The target is a RelE/ParE family toxin from a type II toxin-antitoxin system of Caulobacterales, and the sequence used may be a single domain of the protein. The site is a mostly helical surface with an adjoining strand, and the binder is a nanobody (VHH).

Target sequence: MKVRISAPAAAELAAAVAYLWAENPTAARAVGAAIERAIESLTDFPHRGRSGQFPGTRELPVRNAPYVVIYAVRDEDVLVLRIRHTSRDPSP

Starting nanobody: EVQLQASGGGLVQAGGSLRLSCAASRSIWLMLTMGWYRQAPGKQRELVASINIFGITNYPDSVKGRFAISRDNAENTVYLQMNSLKPEDTAVYYCNTEDFRGRNFWGQGTQVTVSS

Predicted starting complex, target first:
């Protein structure tokens, strides 16, 4: 099943990587890779995430990084809606 | 599996312009860096332009001011606008992407020939 990423989620991925990049490029790459692996898994296992807060959404915690992928399973694809930092919600 | 398809090459006279494109088989906005390289016969492959996930570009002096790289995340495509072309720009042009895991992917290349 194809996985597509919304503009907000793409911006959030770039922001997550940018947050770490100036201080620790190795950690920034690792976070990017962890999110990438989580999103790629949805091609084969689109329902592996838990039910989300809103109808039609699911949540997949990212292994080894403090992020969650919020997504919807549609008829022909998976749409990644948001990539949220777990410990900075609701503050930064 | 990421596959890159480069297109837009051809024959053009000196001073002319070409626009190369490179489409990925899946979303390229997961890619940390995208770039264009070129290789003329008997020479080593050289970087022509790069753009990272933050939109930061890099060019060697030989093309700076004449070439412009851009990316379109909605179309999973990277572009190279080449202006003021010179015979020394004649080469096979390859697109390249690097993901966050350090894996590099290459297109098959497209020929650019600049005649005087």
């Amino acid at each position: 099943m194809k996985v597509r990423i919304s503009a907000p989620a793409a911006a959030e991925l770039a922001a997550a990587v940018a947050y770490l990049w100036a201080e620790n490029p190795t950690a920034a790459r690792a976070v990017g890779a962890a999110i990438e692996r989580a999103i790629e898994s949805l091609t084969d296992f689109p329902h592996r995430g838990r039910s989300g807060q809103f109808p039609g959404t699911r949540e997949l915690p990212v292994r080894n990084a403090p992020y969650v992928v919020i997504y919807a399973v549609r008829d022909e694809d998976v749409l990644v809606l948001r990539i949220r930092h777990t410990s900075r919600d609701p503050s930064p | 599996e990421v596959q890159l398809q480069a297109s837009g090459g051809g024959l053009v006279q000196a001073g002319g312009s070409l626009r190369l494109s490179c489409a990925a088989s899946r979303s390229i906005w997961l890619m940390l860096t995208m770039g264009w390289y070129r290789q003329a016969p008997g020479k080593q492959r050289e970087l022509v332009a790069s753009i990272n996930i933050f939109g930061i570009t890099n060019y060697p002096d030989s093309v700076k001011g004449r070439f412009a790289i851009s990316r379109d995340n909605a179309e999973n495509t990277v572009y190279l606008q080449m202006n003021s072309l010179k015979p020394e720009d004649t080469a096979v042009y390859y697109c390249n992407t690097e993901d966050f895991r350090g894996r590099n992917f290459w297109g098959q290349g497209t020929q650019v020939t600049v005649s005087s």

Numbering is sequential along each chain and follows no antibody scheme. All structures and binding outcomes below come from computation, and none has been measured.

At the start, the binder's CDR1 contacts target Ile5 and Trp21, and CDR2 covers target Ala14, Val17, Ala18 and Trp21. CDR3 lies against target Val17, Gly32 and Ala33, amid the charges of Arg29, Glu36, Arg37 and Glu40. Every substitution is in the binder, and each variant is built on and compared with the template, the best design so far.

## Variant 1: G102D

G102D ranks level with the template. Binder Gly102, in CDR3, has no stable target contact, whereas aspartate forms a salt bridge with target Arg29. Binder Ala74 also gains contact with target Ala7. The new charge pair may only repay the cost of taking the carboxylate out of water, and the template is unchanged.

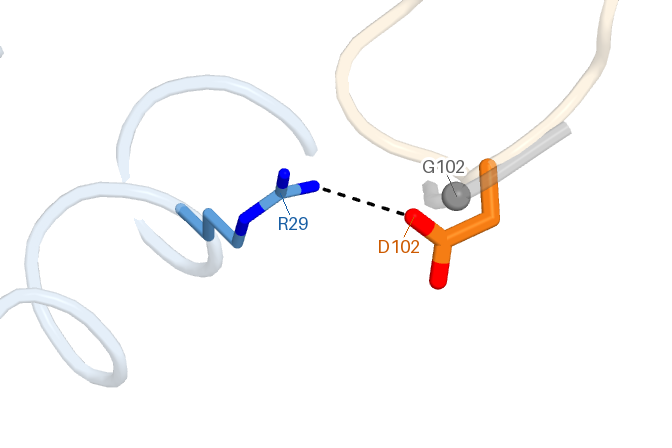
G102D near target Arg29, with the old side chain in gray, the new one in orange and target residues in blue. Only one of the repeated predictions is pictured each time, with dashes for its possible hydrogen bonds; the description keeps to bonds found in a majority of the models.

## Variant 2: L32D

L32D is a poorer predicted binder and is dropped. In CDR1, the leucine's contact with target Trp21 gives way to an aspartate salt bridge with target Arg29, while binder Glu98 loses its own bridge to that arginine. The variant seems to sacrifice nonpolar contact merely to exchange one charge partner for another, and new CDR3 interactions with target Glu36 do not compensate.

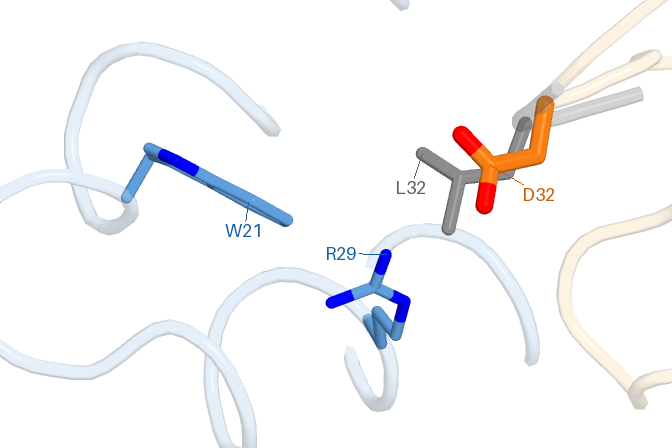
L32D with target Trp21 and Arg29.

## Variant 3: W29T/L30Y

W29T/L30Y scores about the same as the template, which stays. Both CDR1 positions keep their contact with target Ile5. Threonine also reaches target Ala10, and tyrosine extends to target Glu36 and Ile39. The wider coverage brings no net gain, although opposing effects of the two substitutions could be cancelling.

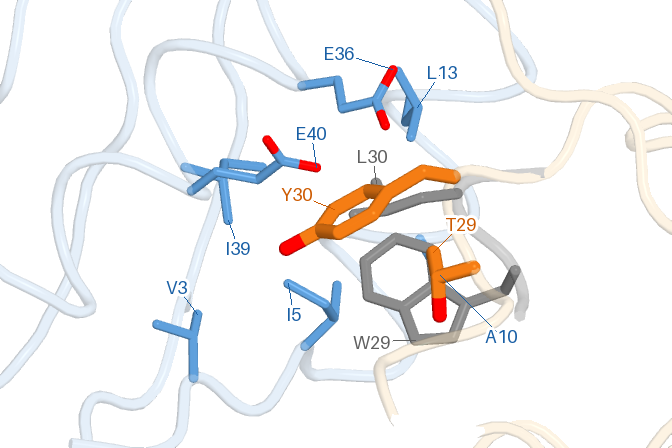
W29T/L30Y with target Val3, Ile5, Ala10, Leu13, Glu36, Ile39 and Glu40.

## Variant 4: M31F

M31F is predicted to improve binding and becomes the template. Neither methionine nor phenylalanine at this CDR1 position touches the target consistently, so contacts do not explain the gain. The rigid ring might support the loop from within the nanobody.

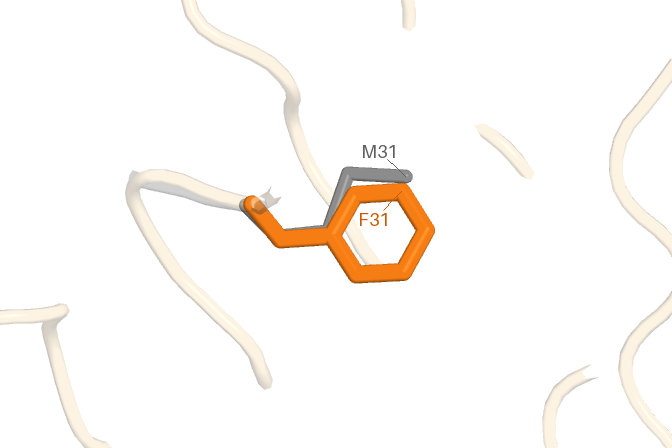
M31F, with no target residue close enough to be drawn.

## Variant 5: N104Q

N104Q leaves the ranking essentially unchanged and is not adopted. The substitution lengthens an amide side chain in CDR3 by one carbon. Neither form has a lasting contact with the target, which fits the neutral result.

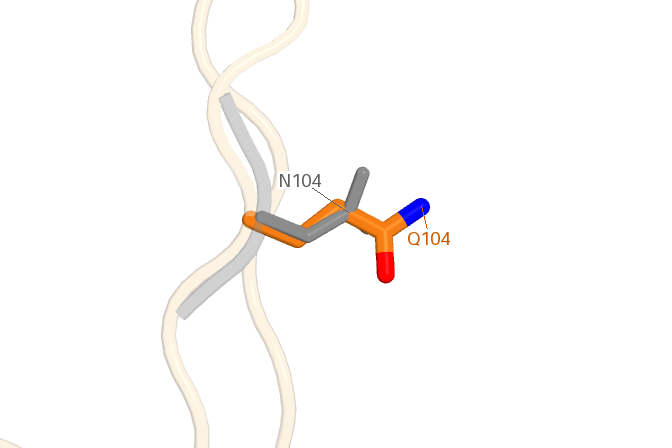
N104Q, with no target residue near enough to show.

## Variant 6: W29A/N52D

W29A/N52D outperforms the template in silico, and both substitutions are carried forward. Binder Trp29 contacts target Ile5 and Ala10 in the template, and the much smaller alanine reaches both, suggesting that the bulky ring is unnecessary. Position 52, in CDR2, makes no steady target contact as asparagine or aspartate. The gain cannot be assigned to either substitution alone.

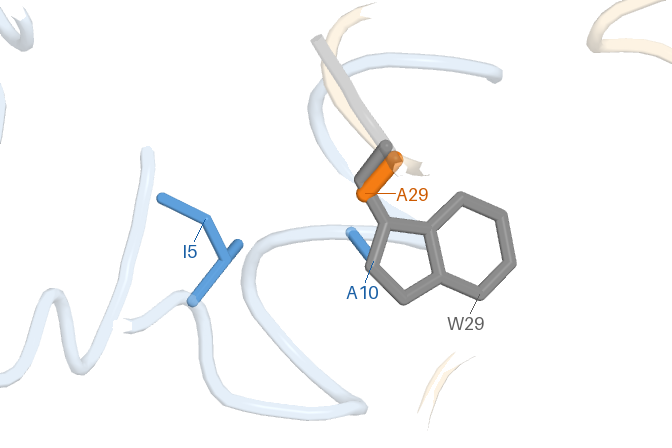
W29A with target Ile5 and Ala10.

## Variant 7: F54Y/R103D

F54Y/R103D scores far below the template and is discarded. Binder Phe54, in CDR2, rests against target Val17, Ala18 and Trp21, but tyrosine meets Ala14 and Ala18 instead. In CDR3, reversing the charge of Arg103 removes its salt bridge with target Glu40, and neighboring contacts rearrange. A hydroxyl may fit the nonpolar patch poorly, and a carboxylate may be unwelcome near acidic residues, but the two effects are not separated.

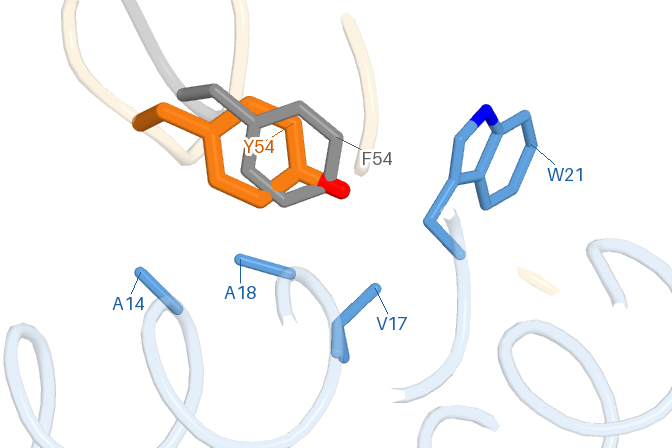
F54Y with target Ala14, Val17, Ala18 and Trp21.

## Variant 8: A29W/T33S

A29W/T33S ranks worse, so the template stands. The restored CDR1 tryptophan touches target Ala10 but loses the contact that alanine makes with target Ile5. Neither threonine nor serine at binder position 33 engages the target stably. The result is compatible with a preference for a small residue at position 29, though T33S could also be responsible.

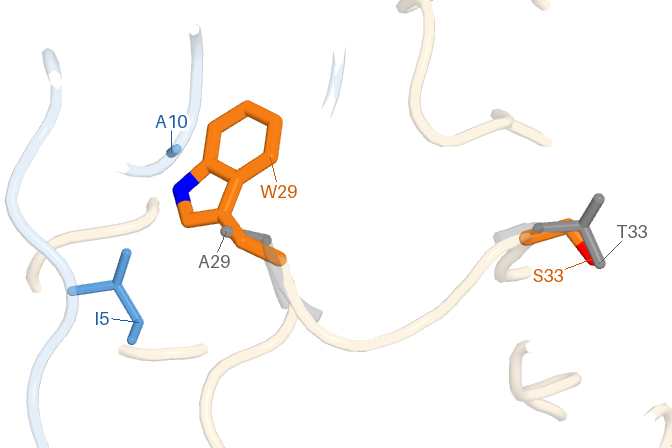
A29W/T33S with target Ile5 and Ala10.

## Variant 9: L30D

L30D is predicted to impair binding severely and is rejected. Binder Leu30 lies against target Ile39, whereas the aspartate variant cannot be placed reliably on the target. A likely cause is the cost of burying a charge in a hydrocarbon environment, which accommodated the largely nonpolar tyrosine in variant 3.

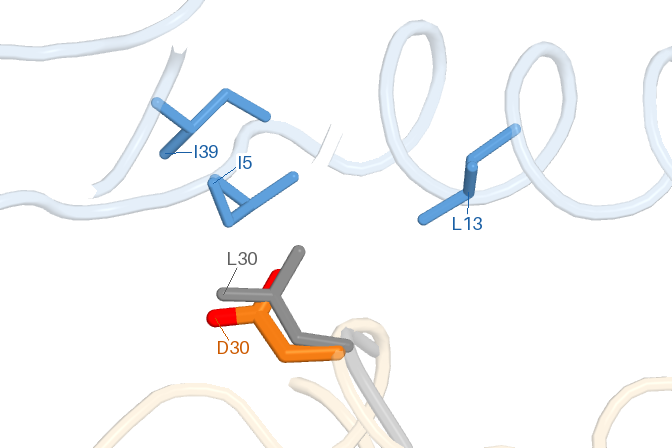
L30D, laid onto the earlier design's pose, with target Ile5, Leu13 and Ile39.

## Variant 10: S27G

S27G underperforms in silico and is set aside. Binder Ser27, in CDR1, contacts target Ile5, while glycine only grazes target Val3. Binder Ala29 also loses Ile5, and the salt bridges that binder Arg26 makes with target Glu36 and Glu40 in the template disappear. Despite some new contacts elsewhere, glycine's flexibility appears to unsettle this stretch of the loop.

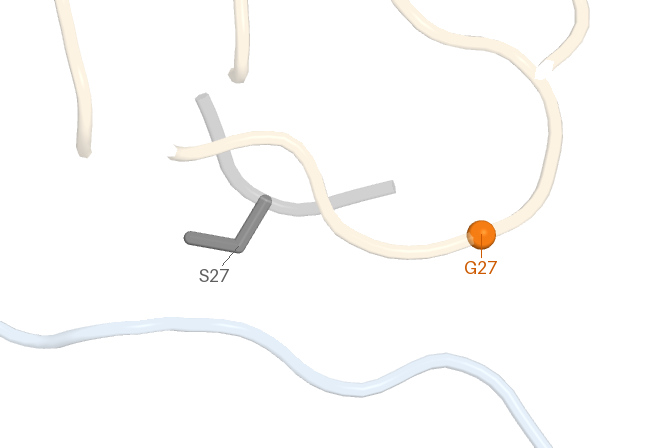
S27G, with the old binder laid onto the new pose and no target residue close enough to be drawn.

## Variant 11: L32M

With L32M, predicted binding is about the same, and leucine is retained. Methionine keeps the contact with target Trp21 but not the one the template's leucine makes with target Arg29. Binder Leu30 and Phe100 gain contacts, while binder Asp99 and Arg101 lose theirs with target Glu36. Set beside L32D, this suggests that nonpolar contact with Trp21 matters more than exact side-chain shape.

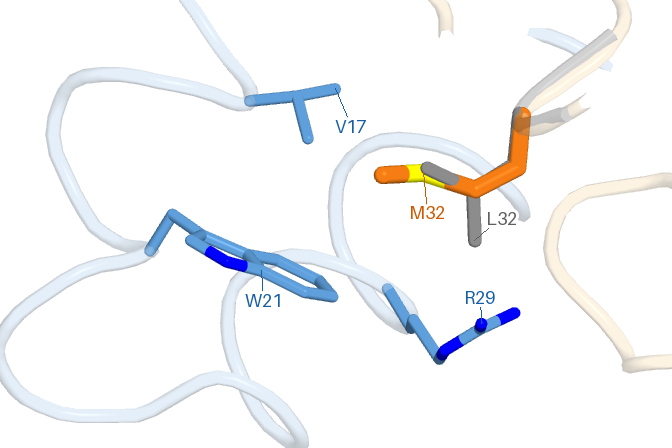
L32M with target Val17, Trp21 and Arg29.

## Variant 12: F100Q

F100Q is a much poorer predicted binder and is not kept. Binder Phe100, in CDR3, sits against target Val17, Gly32 and Ala33, where small side chains leave room for a flat ring to approach the helix. Glutamine yields no dependable model of the complex, probably because a flexible polar amide cannot replace this nonpolar anchor.

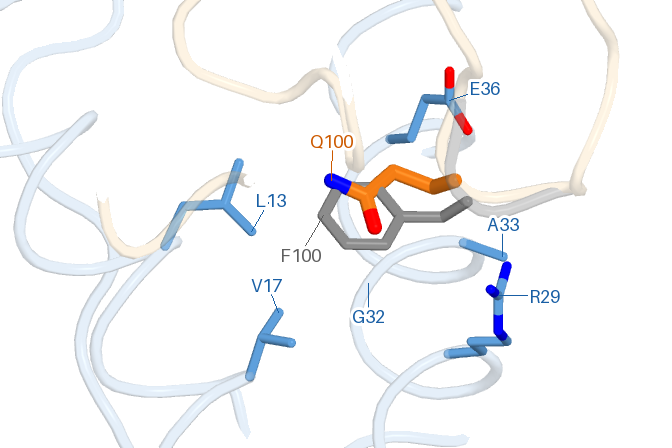
F100Q, laid onto the earlier design's pose, with target Leu13, Val17, Arg29, Gly32, Ala33 and Glu36.

## Variant 13: L30F/F100M

L30F/F100M scores below the template, which is retained. Phenylalanine at binder position 30 keeps target Ile39 and adds Ile5, Leu13 and Glu36. Methionine at position 100 keeps target Gly32 and Ala33 and makes a backbone hydrogen bond to target Arg29, but loses Val17. Binder Arg101 also loses its bridge to target Glu36. Weaker CDR3 anchoring may outweigh the broader CDR1 contact, though neither substitution is isolated.

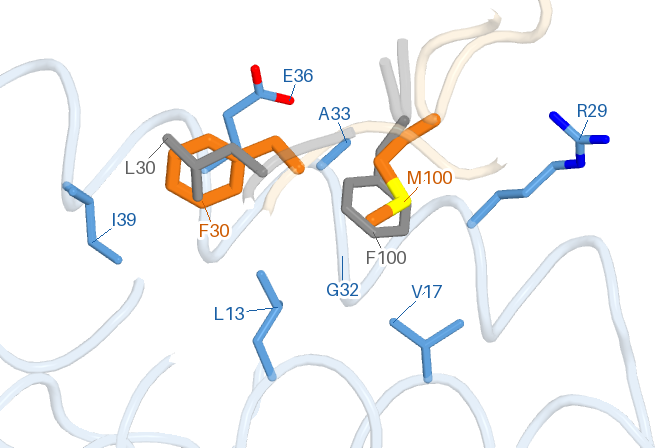
L30F/F100M with target Leu13, Val17, Arg29, Gly32, Ala33, Glu36 and Ile39.

## Variant 14: F54S/R101K

F54S/R101K ranks worse and is dropped. Serine gives up the ring's contacts with target Val17 and Trp21 and only brushes Ala14 and Ala18. Binder Arg101 bridges target Glu36 and Glu40, whereas lysine touches Ala33 and bridges neither, yet stays near the like-charged target Arg37. Arginine's broad guanidinium group may span the glutamates better, but either substitution could account for the decline.

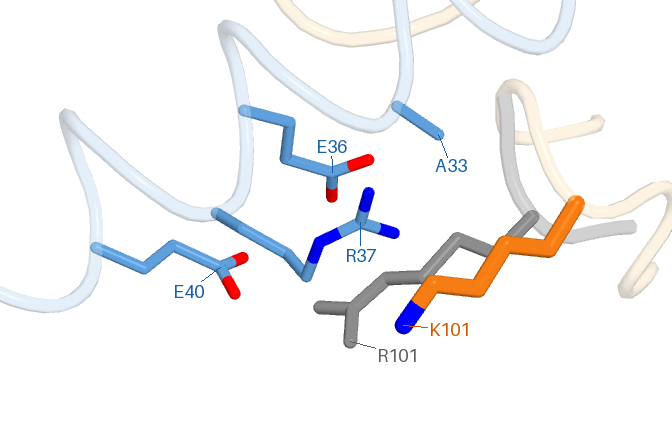
R101K with target Ala33, Glu36, Arg37 and Glu40.

## Variant 15: D99Y

D99Y is predicted to impair binding sharply, and aspartate stays. Binder Asp99, in CDR3, touches target Glu36 despite their shared negative charge. Tyrosine keeps the contact and removes the repulsion, but binder Arg26 loses its salt bridge to Glu36. The ring may crowd this charged cluster, or aspartate may help position the binder's arginines.

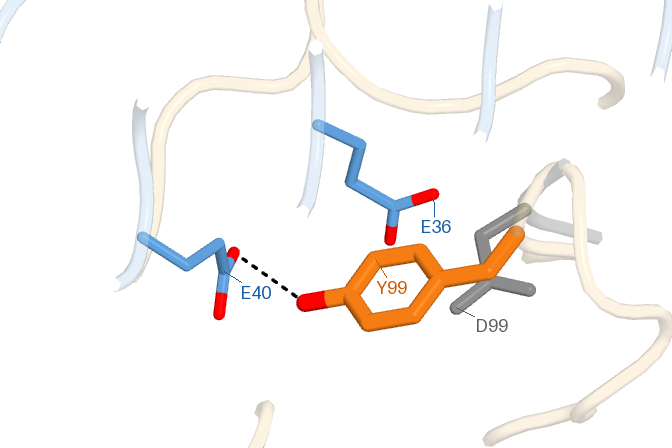
D99Y with target Glu36 and Glu40.

## Variant 16: L32F/D99S

L32F/D99S underperforms the template in silico and is not adopted. Like leucine, phenylalanine at binder position 32 contacts target Trp21 and Arg29. Serine at position 99 makes only marginal contact with target Arg29 and Glu36, and binder Arg101 no longer rests against target Arg37. Removing Asp99 again accompanies a decline, now without added bulk at that position, which hints at a role for the aspartate itself. L32F may also contribute.

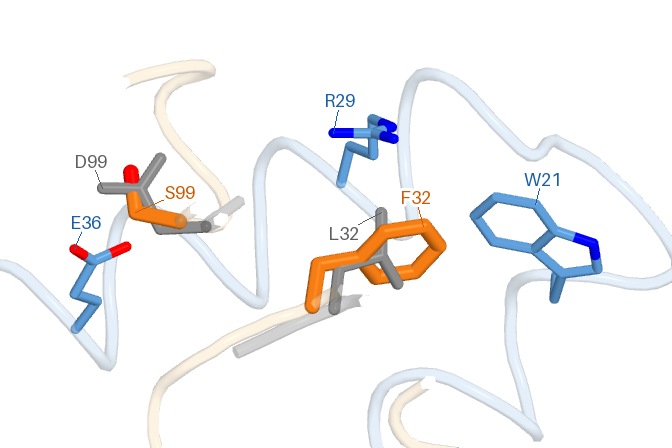
L32F/D99S with target Trp21, Arg29 and Glu36.

## Variant 17: F54S

F54S alone scores below the template and is rejected. Where phenylalanine covers target Val17, Ala18 and Trp21, serine retains only a faint contact with Ala18, so lost nonpolar burial is the likely cause. Because this substitution is harmful by itself, variant 14 does not establish a separate cost for R101K.

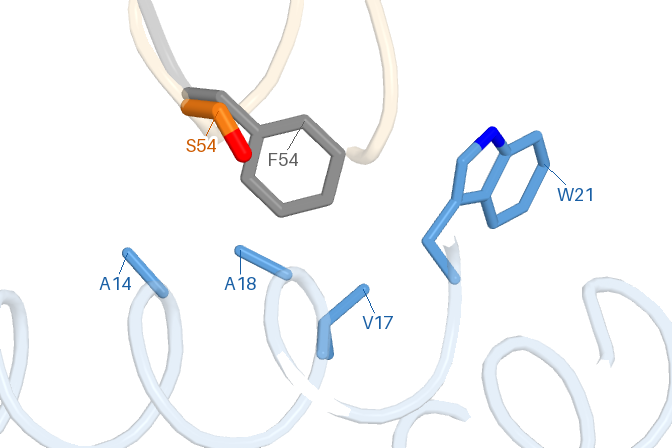
F54S with target Ala14, Val17, Ala18 and Trp21.

## The resulting design

The best design overall is variant 6, which carries W29A/M31F/N52D relative to the start. It ranks far better than the starting nanobody, and its interface is predicted with moderate confidence.

Final sequence: EVQLQASGGGLVQAGGSLRLSCAASRSIALFLTMGWYRQAPGKQRELVASIDIFGITNYPDSVKGRFAISRDNAENTVYLQMNSLKPEDTAVYYCNTEDFRGRNFWGQGTQVTVSS

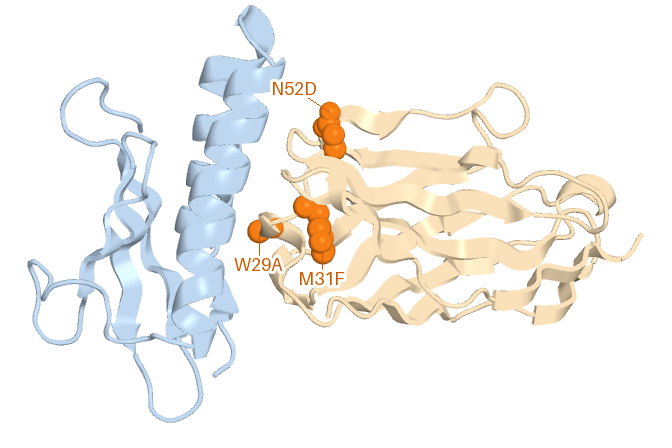
The final complex, with the target in pale blue, the binder in pale orange and side chains that differ from the start as orange spheres.

## What the target asks of a binder

The predictions favor nonpolar coverage of the helices. Binder Phe100 covers target Val17, Gly32 and Ala33, and binder Phe54 covers target Val17, Ala18 and Trp21, with binder Ile53 alongside at target Leu13 and Ala14. Binder position 30 suits a hydrophobic side chain against target Ile39, and position 32 suits leucine or methionine against target Trp21. Near target Ile5, the favored CDR1 has Ser27 and a small Ala29. It also has Phe31, which helps without steady target contact, while the benefit of Ala29 is not separated from that of Asp52 in CDR2.

Beside this patch, the favored design offers complementary charges: binder Arg26, Arg101 and Arg103 toward target Glu36 and Glu40, and binder Glu98 toward target Arg29. Binder Asp99 is best kept despite its acidic neighbor.

The predictions argue against aspartate at binder positions 30 and 32, small or polar replacements for Phe54 and Phe100, glycine at position 27 and tyrosine at position 99. An extra salt bridge or a wider contact area does not by itself improve predicted binding.